A tyrosine sits in a loop of the target, with an arginine on one side and a glutamate on the other. That loop and the nearby strands form the site for an antibody Fv against Large polyvalent protein associated domain-containing protein, of which this sequence may be a single domain. All structures and outcomes here are computed, and none has been tested by experiment.

Target: MQITINLKEFTGTEAELDRLYNNTAYDESFWVRDRYENLHKVSLAWEQGRGNNYRFVKGDISYYNHHDIVWPNDVTHVEELK

Starting antibody: VH: QVQLQQSRAELARPGASVKMSCKASGYTFTDYNIQWVKQRPGQALEWIGYIVPDDGYSKNNQKFKDKATLTADKSSSTAYMQLSSLTSDDSAVYYCARSYYGFDYWGQGTTLTVSS VL: DIVLTQSPAILSVTPGDSVSLSCRASQSIYSFLHWYQQRSHESPRLLITYASNRASGIPSRFSGNGSGTDFTLNINSVETEDFGMYFCQQAFTSTRTFGGGTKLEIK

A model of the two together, with the target as the first chain:
């Protein structure tokens, strides 16, 4: 699956995450790269909490723990596929 | 205009160390990682490692973990690679490159000759 | 480590010929493959990202395709400036790997 949203200026703002969330389906996977060059296959989750409610989740979006989370602040960009 | 300017060619003796530089200009140095690549004459490109200029984290190809030390100086927008315990196998051209979604800008290369 | 095998090692062509260069990965790397060109006495130049996207300023005679383990770089109607080395690179892991290269030479 390819992401068509250009996130070259991704800064992890709620507006950017809202746009990404609204343009991807539930369970839809895409690739993100973190600041240490690691590539992760993730889906975007929203969960009511005490802070930033968005998280990128590796694996099953319905059943995850803190080790499965790639926080948006650690992502340098979504890999540009076009 | 993104540019990576590498230091001059080096001539060294076996057992010595050298430190070469890669000066970045035309972009915000701390926003992109710097990659290092080795190429012996007529040979393939070989990935050495990268440095994260923002926090100084580096990671080497296992083959180079005791050979190459990667650092960066934010104030001068310069990345460095030190090669230690030189042998003739270290004679090569060494490139630095900026990484984004590929190695999109490359330095001109620094030639190292190690001779007895 | 992910091994990339490029073939052929040497490809001799006449300007105007169309050619295909192969890169095969030892495991799936999805579409995380880049292609580079290196002319004699020059630094490498990024040609293709993510298997099929031309980098900025790259002529349309260059195209790439493939996913998983089998990848191809196509050069439609080779020009004299196209002779040199071509390398594939996997970007699926943080520890990047290059292929052994294909030399494109005149004949």
């Amino acid at each position: 699956m390819q992401i068509t949203i250009n996130l070259k200026e991704f800064t992890g703002t709620e507006a950017e995450l809202d746009r990404l969330y609204n343009n991807t389906a539930y369970d839809e996977s895409f690739w993100v790269r973190d600041r240490y060059e690691n590539l992760h296959k993730v889906s975007l989750a929203w969960e009511q909490g005490r802070g930033n409610n968005y998280r990128f989740v590796k694996g099953d979006i319905s059943y995850y723990n803190h080790h499965d989370i790639v926080w948006p602040n650690d992502v340098t960009h979504v890999e540009e596929l076009k | 205009q993104v540019q990576l300017q590498q230091s001059r060619a080096e001539l060294a003796r076996p057992g010595a160390s050298v430190k070469m530089s890669c000066k970045a200009s035309g972009y915000t140095f701390t926003d992109y990682n710097i990659q290092w690549v080795k190429q012996r004459p007529g040979q393939a490109l070989e990935w050495i490692g990268y440095i994260v200029p923002d926090d100084g984290y580096s990671k080497n190809n296992q083959k180079f973990k005791d050979k190459a030390t990667l650092t960066a100086d934010k104030s001068s927008s310069t990345a460095y690679m030190q090669l230690s315990s030189l042998t003739s196998d270290d004679s090569a051209v060494y490139y630095c490159a900026r990484s984004y979604y590929g190695f999109d800008y490359w330095g001109q290369g620094t030639t190292l000759t190690v001779s007895s | 480590d992910i091994v990339l095998t490029q073939s052929p090692a040497i490809l001799s062509v006449t300007p105007g010929d169309s050619v295909s260069l192969s890169c095969r990965a030892s495991q799936s790397i999805y579409s995380f493959l880049h292609w580079y060109q290196q002319r004699s006495h020059e630094s490498p130049r990024l040609l293709i990202t993510y298997a099929s996207n031309r980098a900025s300023g790259i002529p349309s005679r260059f195209s790439g395709n493939g996913s998983g383990t089998d990848f191809t770089l196509n050069i439609n109607s080779v020009e004299t400036e196209d002779f040199g080395m071509y390398f594939c690179q996997q970007a699926f892991t943080s520890t990047r790997t290059f292929g052994g290269g294909t030399k494109l030479e005149i004949k």

Numbering runs sequentially along each chain. Each round mutates the current lead, initially the starting antibody, and is compared with it.

What does heavy-chain N33K do? Asn33, in CDR-H1, hydrogen-bonds to target Glu37 and the backbone of target Arg35.

Prediction: The modelled interface deteriorates sharply, leaving no reliable pose. Lysine could pair with glutamate, but is probably too long to reproduce these two bonds.

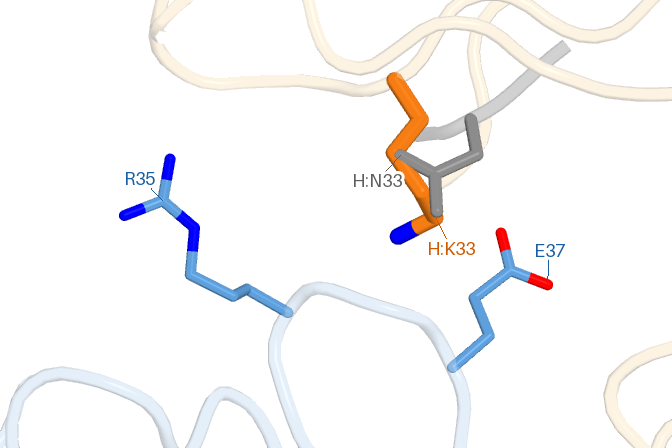
Heavy-chain N33K beside target Arg35 and Glu37, with the old side chain gray, the new one orange and target residues blue. Dashes in these pictures mark polar contacts in a single prediction; the description keeps to bonds found in a majority of the models.

How does light-chain R96K fare? Arg96, in CDR-L3, forms a salt bridge with target Glu37 while lying near the like-charged target Arg33.

Prediction: The score is about level, so the lead stays. Lysine keeps both relationships, and the backbone of heavy-chain Tyr100 gains a hydrogen bond to target His77. Either positive side chain seems to serve.

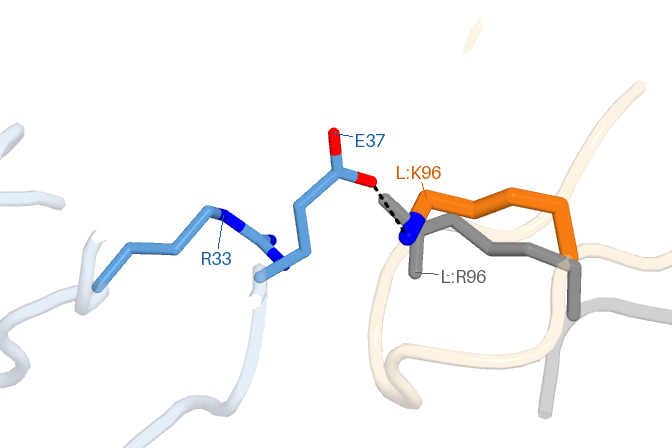
Light-chain R96K with target Arg33 and Glu37.

What happens when heavy-chain Y57S joins light-chain Y30G and F92Y? Tyr57 packs against target Tyr36, Tyr30 against target Trp31, and Phe92 against target Trp31 and Leu39.

Prediction: The variant is far inferior by the score and has no dependable pose. Removing two aromatic rings may strip away too much packing, though no single mutation can be blamed.

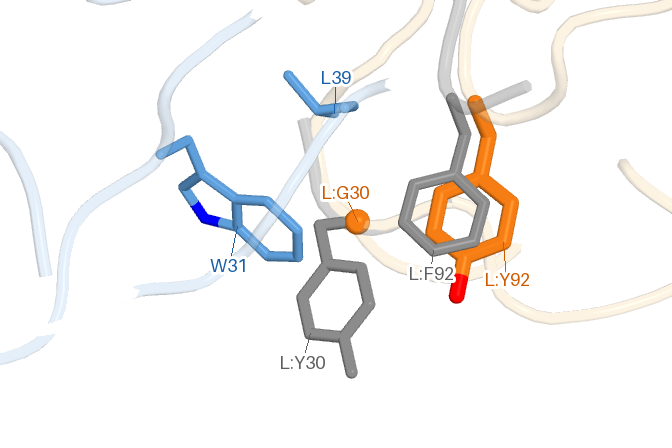
Light-chain F92Y and Y30G, overlaid on the earlier pose, near target Trp31 and Leu39.

What about heavy-chain N33K, Y57S and S99T together? Asn33 bonds to target Arg35 and Glu37, Tyr57 rests on target Tyr36, and Ser99 in CDR-H3 hydrogen-bonds to Glu37.

Prediction: The modelled interface deteriorates badly, and the antibody cannot be placed with confidence. N33K did this alone, so we learn little about its companions.

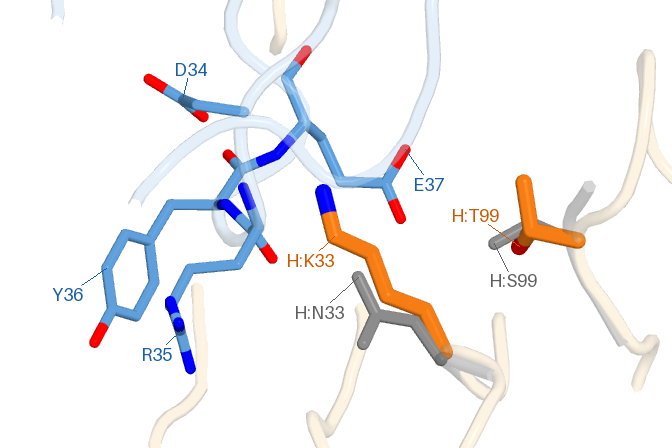
Heavy-chain N33K and S99T, overlaid on the earlier pose, beside target Arg35, Tyr36 and Glu37.

What follows from light-chain S94G? Ser94, in CDR-L3, lies against target Glu37.

Prediction: The modelled interface holds roughly steady, and the lead is unchanged. Glycine only grazes target Glu37 and Asn38, suggesting that the serine side chain contributes little.

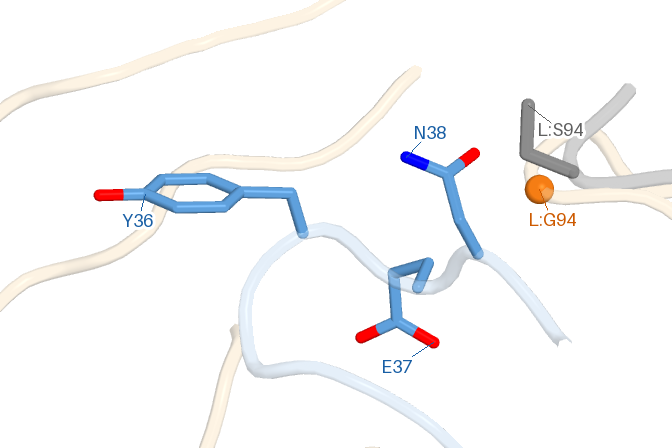
Light-chain S94G near target Glu37 and Asn38.

How do heavy-chain Y57F and Y101Q combine with light-chain Y50K? Tyr57 packs against target Tyr36, and Tyr101 just brushes target Glu79. Light-chain Tyr50, in CDR-L2, hydrogen-bonds to Glu79 and packs against it and target Glu80.

Prediction: This variant is superior by the score and becomes the current lead. Phe57 keeps the packing on Tyr36, Gln101 meets target His77 and hydrogen-bonds to Glu79, and Lys50 forms a salt bridge with Glu79. Light-chain Phe32 loses its contact with that glutamate. Better polar partners for Glu79 may explain the gain, but the three mutations cannot be separated.

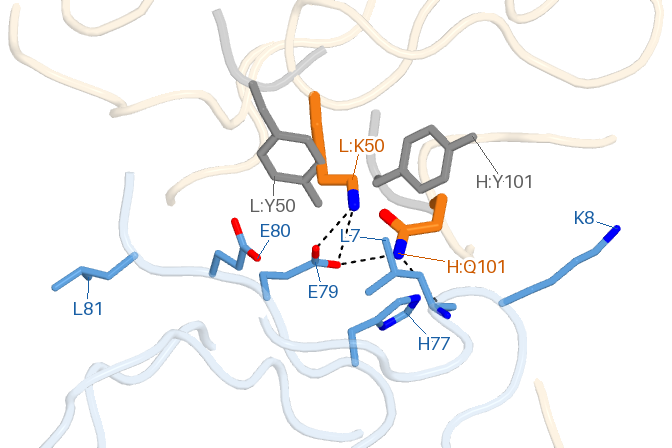
Heavy-chain Y101Q and light-chain Y50K near target His77, Glu79 and Glu80.

Where do light-chain Y30K, F32N and R96K take the design? In CDR-L1, Tyr30 now contacts target Trp31 and Lys82, while Phe32 contacts target Trp31 and Leu39. Arg96 pairs with target Glu37.

Prediction: No trustworthy pose emerges, and the score is far inferior. R96K was tolerated earlier, so suspicion falls on the two polar replacements facing a hydrophobic patch.

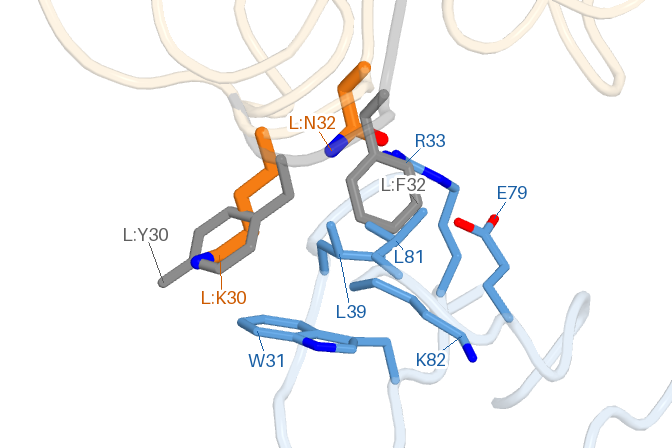
Light-chain F32N and Y30K near target Trp31, Leu39 and Lys82.

What is the effect of heavy-chain V52Y? Val52, in CDR-H2, packs against target Tyr36.

Prediction: A steep deterioration leaves the modelled interface without a settled pose. Heavy-chain Tyr50 and Phe57 already flank Tyr36, and there may be no room for another ring.

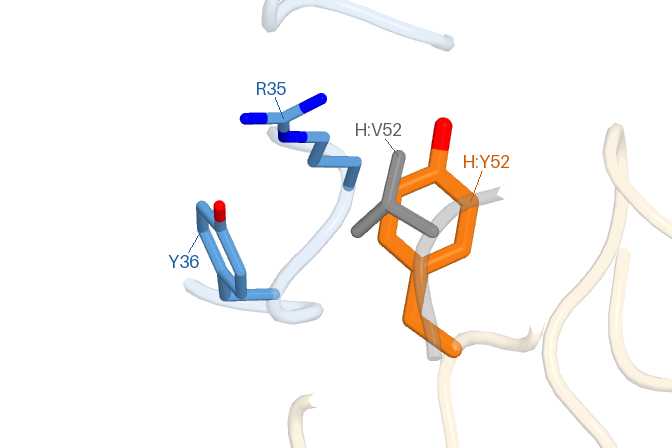
Heavy-chain V52Y beside target Arg35 and Tyr36.

And heavy-chain F57E? Phe57 lies against that same target Tyr36.

Prediction: By the score this is far inferior, with no credible placement. Tyrosine and phenylalanine both work here, so a ring probably supplies packing that a charged, flexible glutamate cannot.

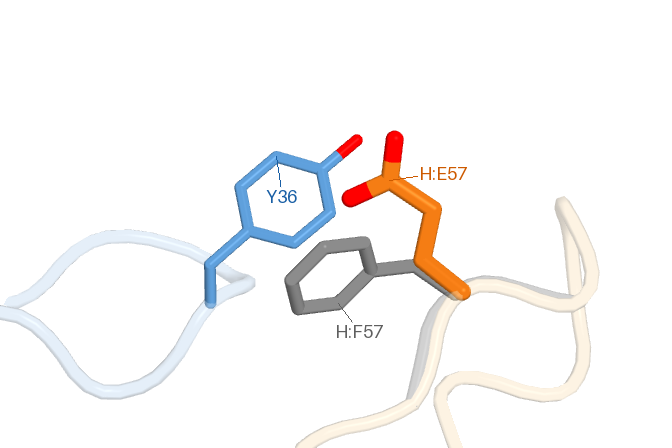
Heavy-chain F57E, overlaid on the earlier pose, beside target Tyr36.

What comes of pairing heavy-chain S99N with light-chain R96L? Both original residues engage target Glu37, the serine by a hydrogen bond and the arginine by a salt bridge.

Prediction: The modelled interface deteriorates severely, and the pose becomes uncertain. Leucine cannot form the salt bridge and asparagine may crowd the glutamate. Either or both could be responsible.

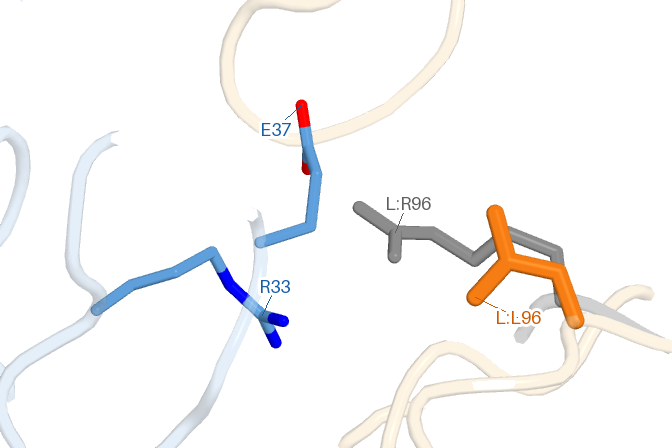
Light-chain R96L, overlaid on the earlier pose, with target Arg33 and Glu37.

How does heavy-chain S99R perform alone? It replaces the small hydroxyl bonded to target Glu37 with a long, positive side chain.

Prediction: The mutant is far inferior by the score and yields no reliable pose. Although its charge complements Glu37, arginine probably fits poorly and adds positive charge near target Arg33 and light-chain Arg96.

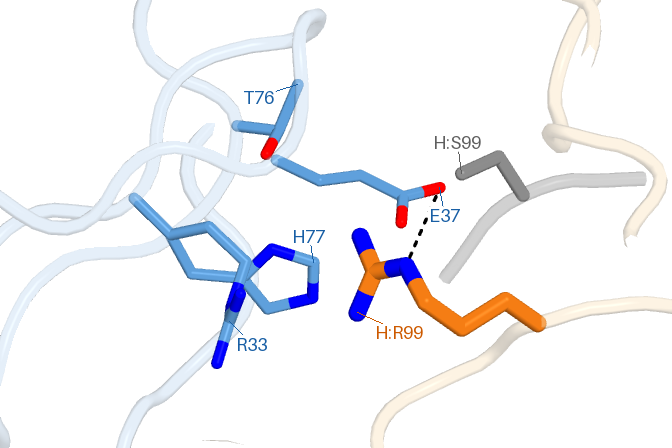
Heavy-chain S99R near target Arg33 and Glu37.

What results from heavy-chain D54P with light-chain F32R and R96Q? In the current lead, Asp54 forms a salt bridge with target Arg35, Phe32 packs against target Trp31 and Leu39, and Arg96 pairs with target Glu37.

Prediction: Deterioration of the modelled interface is large, and no convincing pose remains. Two salt bridges and an aromatic side chain are removed at once, so the cause cannot be narrowed down.

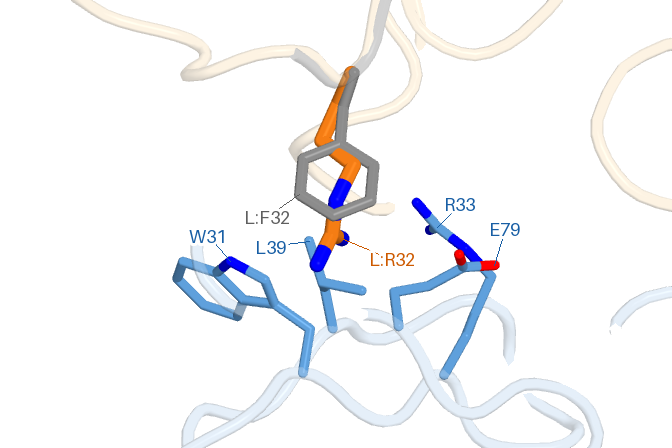
Light-chain F32R, overlaid on the earlier pose, near target Trp31, Arg33 and Leu39.

What does light-chain K50F change? Lys50 packs against target Glu79 and forms a salt bridge with it.

Prediction: The modelled interface improves, and this becomes the current lead. Phe50 settles against target Asn6 and Leu7 instead. Light-chain Phe32 gains packing on target Ile5 and Leu7, and light-chain Asn53 hydrogen-bonds to Asn6. Meanwhile heavy-chain Tyr100 loses its packing on target Lys8 and its bonds to the backbone of Lys8 and target Glu9. A broader hydrophobic contact near the target's N-terminus seems to outweigh these losses and the salt bridge.

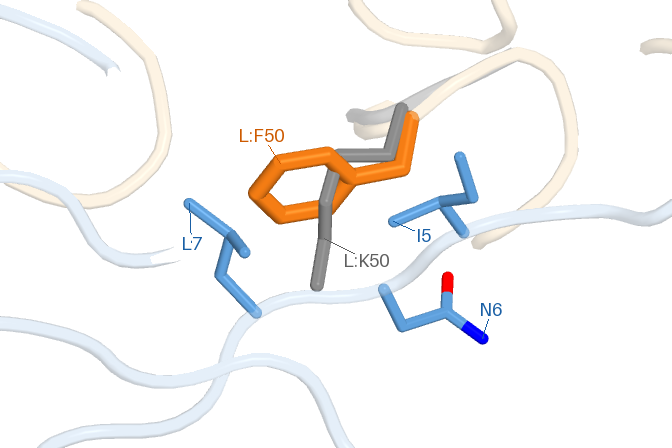
Light-chain K50F, with the old binder overlaid on the new pose, near target Ile5, Asn6 and Leu7.

How much does one extra methylene matter in heavy-chain D55E? Asp55, in CDR-H2, forms a salt bridge with target Arg35 and a hydrogen bond with target Tyr36.

Prediction: Glutamate is inferior by the score, so aspartate stays. Glu55 keeps both bonds and adds packing on both residues, so the contacts do not explain the decline.

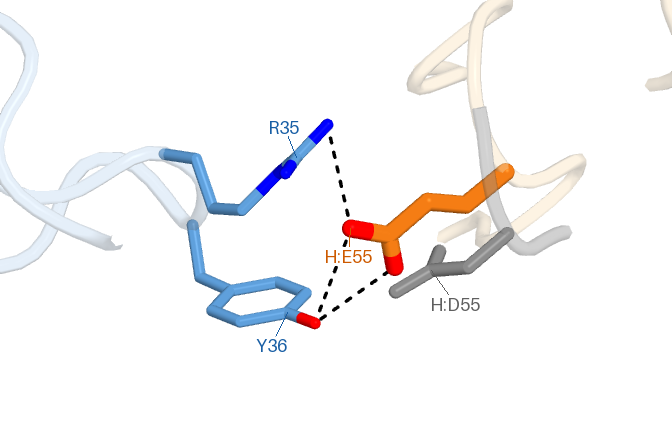
Heavy-chain D55E with target Arg35 and Tyr36.

What do heavy-chain Y100D and Q101L do to CDR-H3? Tyr100 now packs against target Glu9 and His77. Gln101 also touches His77 and hydrogen-bonds to the backbone of target Leu7.

Prediction: The pair is superior by the score, and both mutations enter the current lead. Leu101 packs against target Leu7, Lys8 and His77. Asp100 hydrogen-bonds to His77, though it sits against the like-charged Glu9. The new packing and bond may outweigh that repulsion, but neither mutation is tested alone.

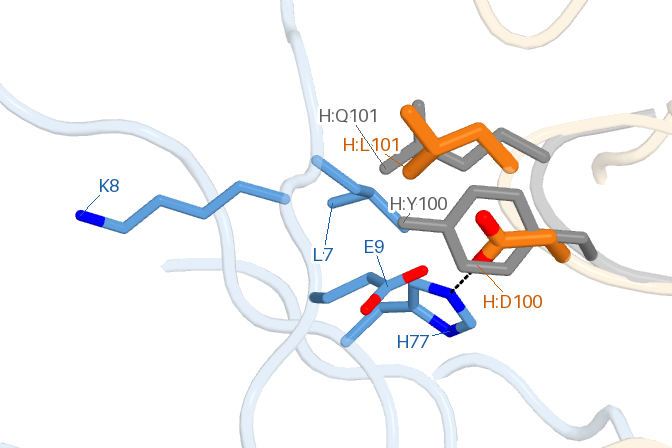
Heavy-chain Q101L and Y100D among target Leu7, Lys8, Glu9 and His77.

How do heavy-chain I34M and S99D fare? Ile34 has no consistent contact with the target, while Ser99 hydrogen-bonds to target Glu37.

Prediction: The modelled interface deteriorates greatly. Asp99 puts a negative charge beside Glu37 in place of the hydrogen bond, and heavy-chain Asp100 loses its packing on target Glu9. Repulsion is the likely cause, although Met34, still without steady target contact, could act indirectly.

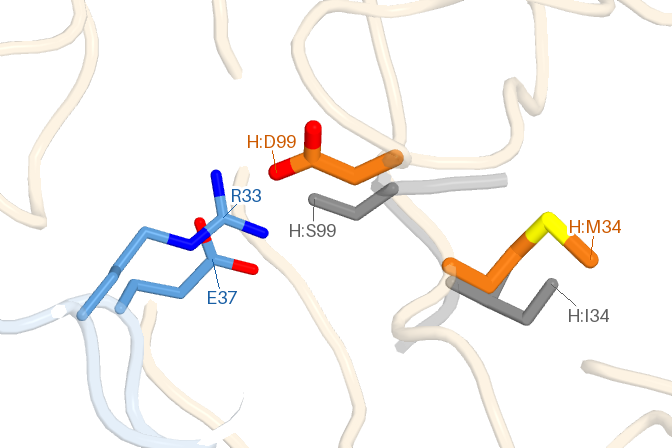
Heavy-chain S99D and I34M, with target Arg33 and Glu37.

What happens with light-chain Y30L? Tyr30 now packs against target Ile5 and Trp31.

Prediction: The score is essentially unchanged, and tyrosine is kept. Leucine holds both contacts, though light-chain Phe92 loses its packing on Trp31. A sizeable hydrophobic side chain seems sufficient at position 30.

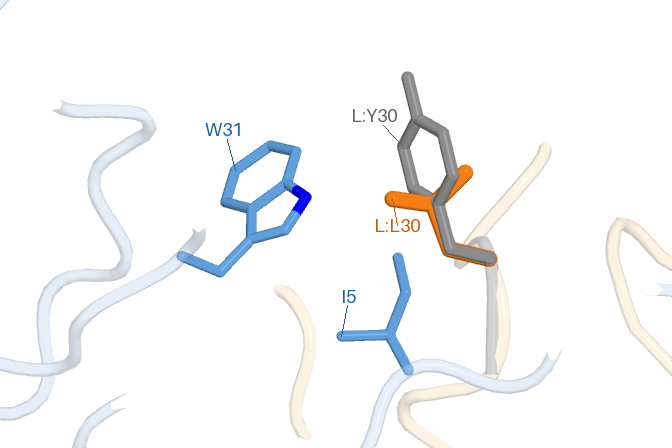
Light-chain Y30L against target Ile5 and Trp31.

The best design overall carries heavy-chain Y57F, Y100D and Y101L, plus light-chain Y50F. It is far superior to the start by the score, and its interface is predicted with confidence.

Final antibody: VH: QVQLQQSRAELARPGASVKMSCKASGYTFTDYNIQWVKQRPGQALEWIGYIVPDDGFSKNNQKFKDKATLTADKSSSTAYMQLSSLTSDDSAVYYCARSDLGFDYWGQGTTLTVSS VL: DIVLTQSPAILSVTPGDSVSLSCRASQSIYSFLHWYQQRSHESPRLLITFASNRASGIPSRFSGNGSGTDFTLNINSVETEDFGMYFCQQAFTSTRTFGGGTKLEIK

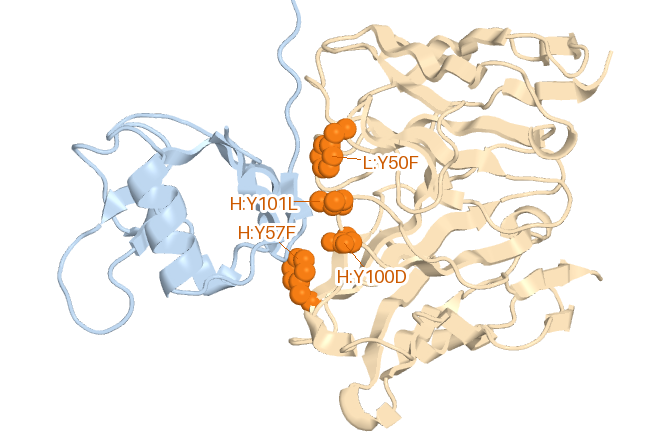
The final complex, with the target pale blue, the binder pale orange and the side chains that differ from the start as orange spheres.

The predictions favor a compact polar network around target Glu37: hydrogen bonds from heavy-chain Asn33, Gln35 and Ser99, and a positive charge, arginine or lysine, at light-chain 96. In the neighboring loop, target Tyr36 suits heavy-chain Tyr50, a small hydrophobic valine at 52 and an aromatic ring at 57. Target Arg35 pairs with heavy-chain Asp54 and Asp55, with aspartate preferred to glutamate at 55.

Across target Ile5, Leu7, Trp31 and Leu39, the predictions favor hydrophobic packing from light-chain positions 30, 32, 50 and 92 and from heavy-chain Leu101, alongside heavy-chain Asp100 bonding to target His77. They argue against long positive side chains at heavy-chain 33 or 99, bulk at heavy-chain 52 and glutamate at heavy-chain 57. On evidence from combined mutations only, they also discourage an acid at heavy-chain 99, losing the charge at light-chain 96, and polar replacements for the light-chain residues covering target Trp31.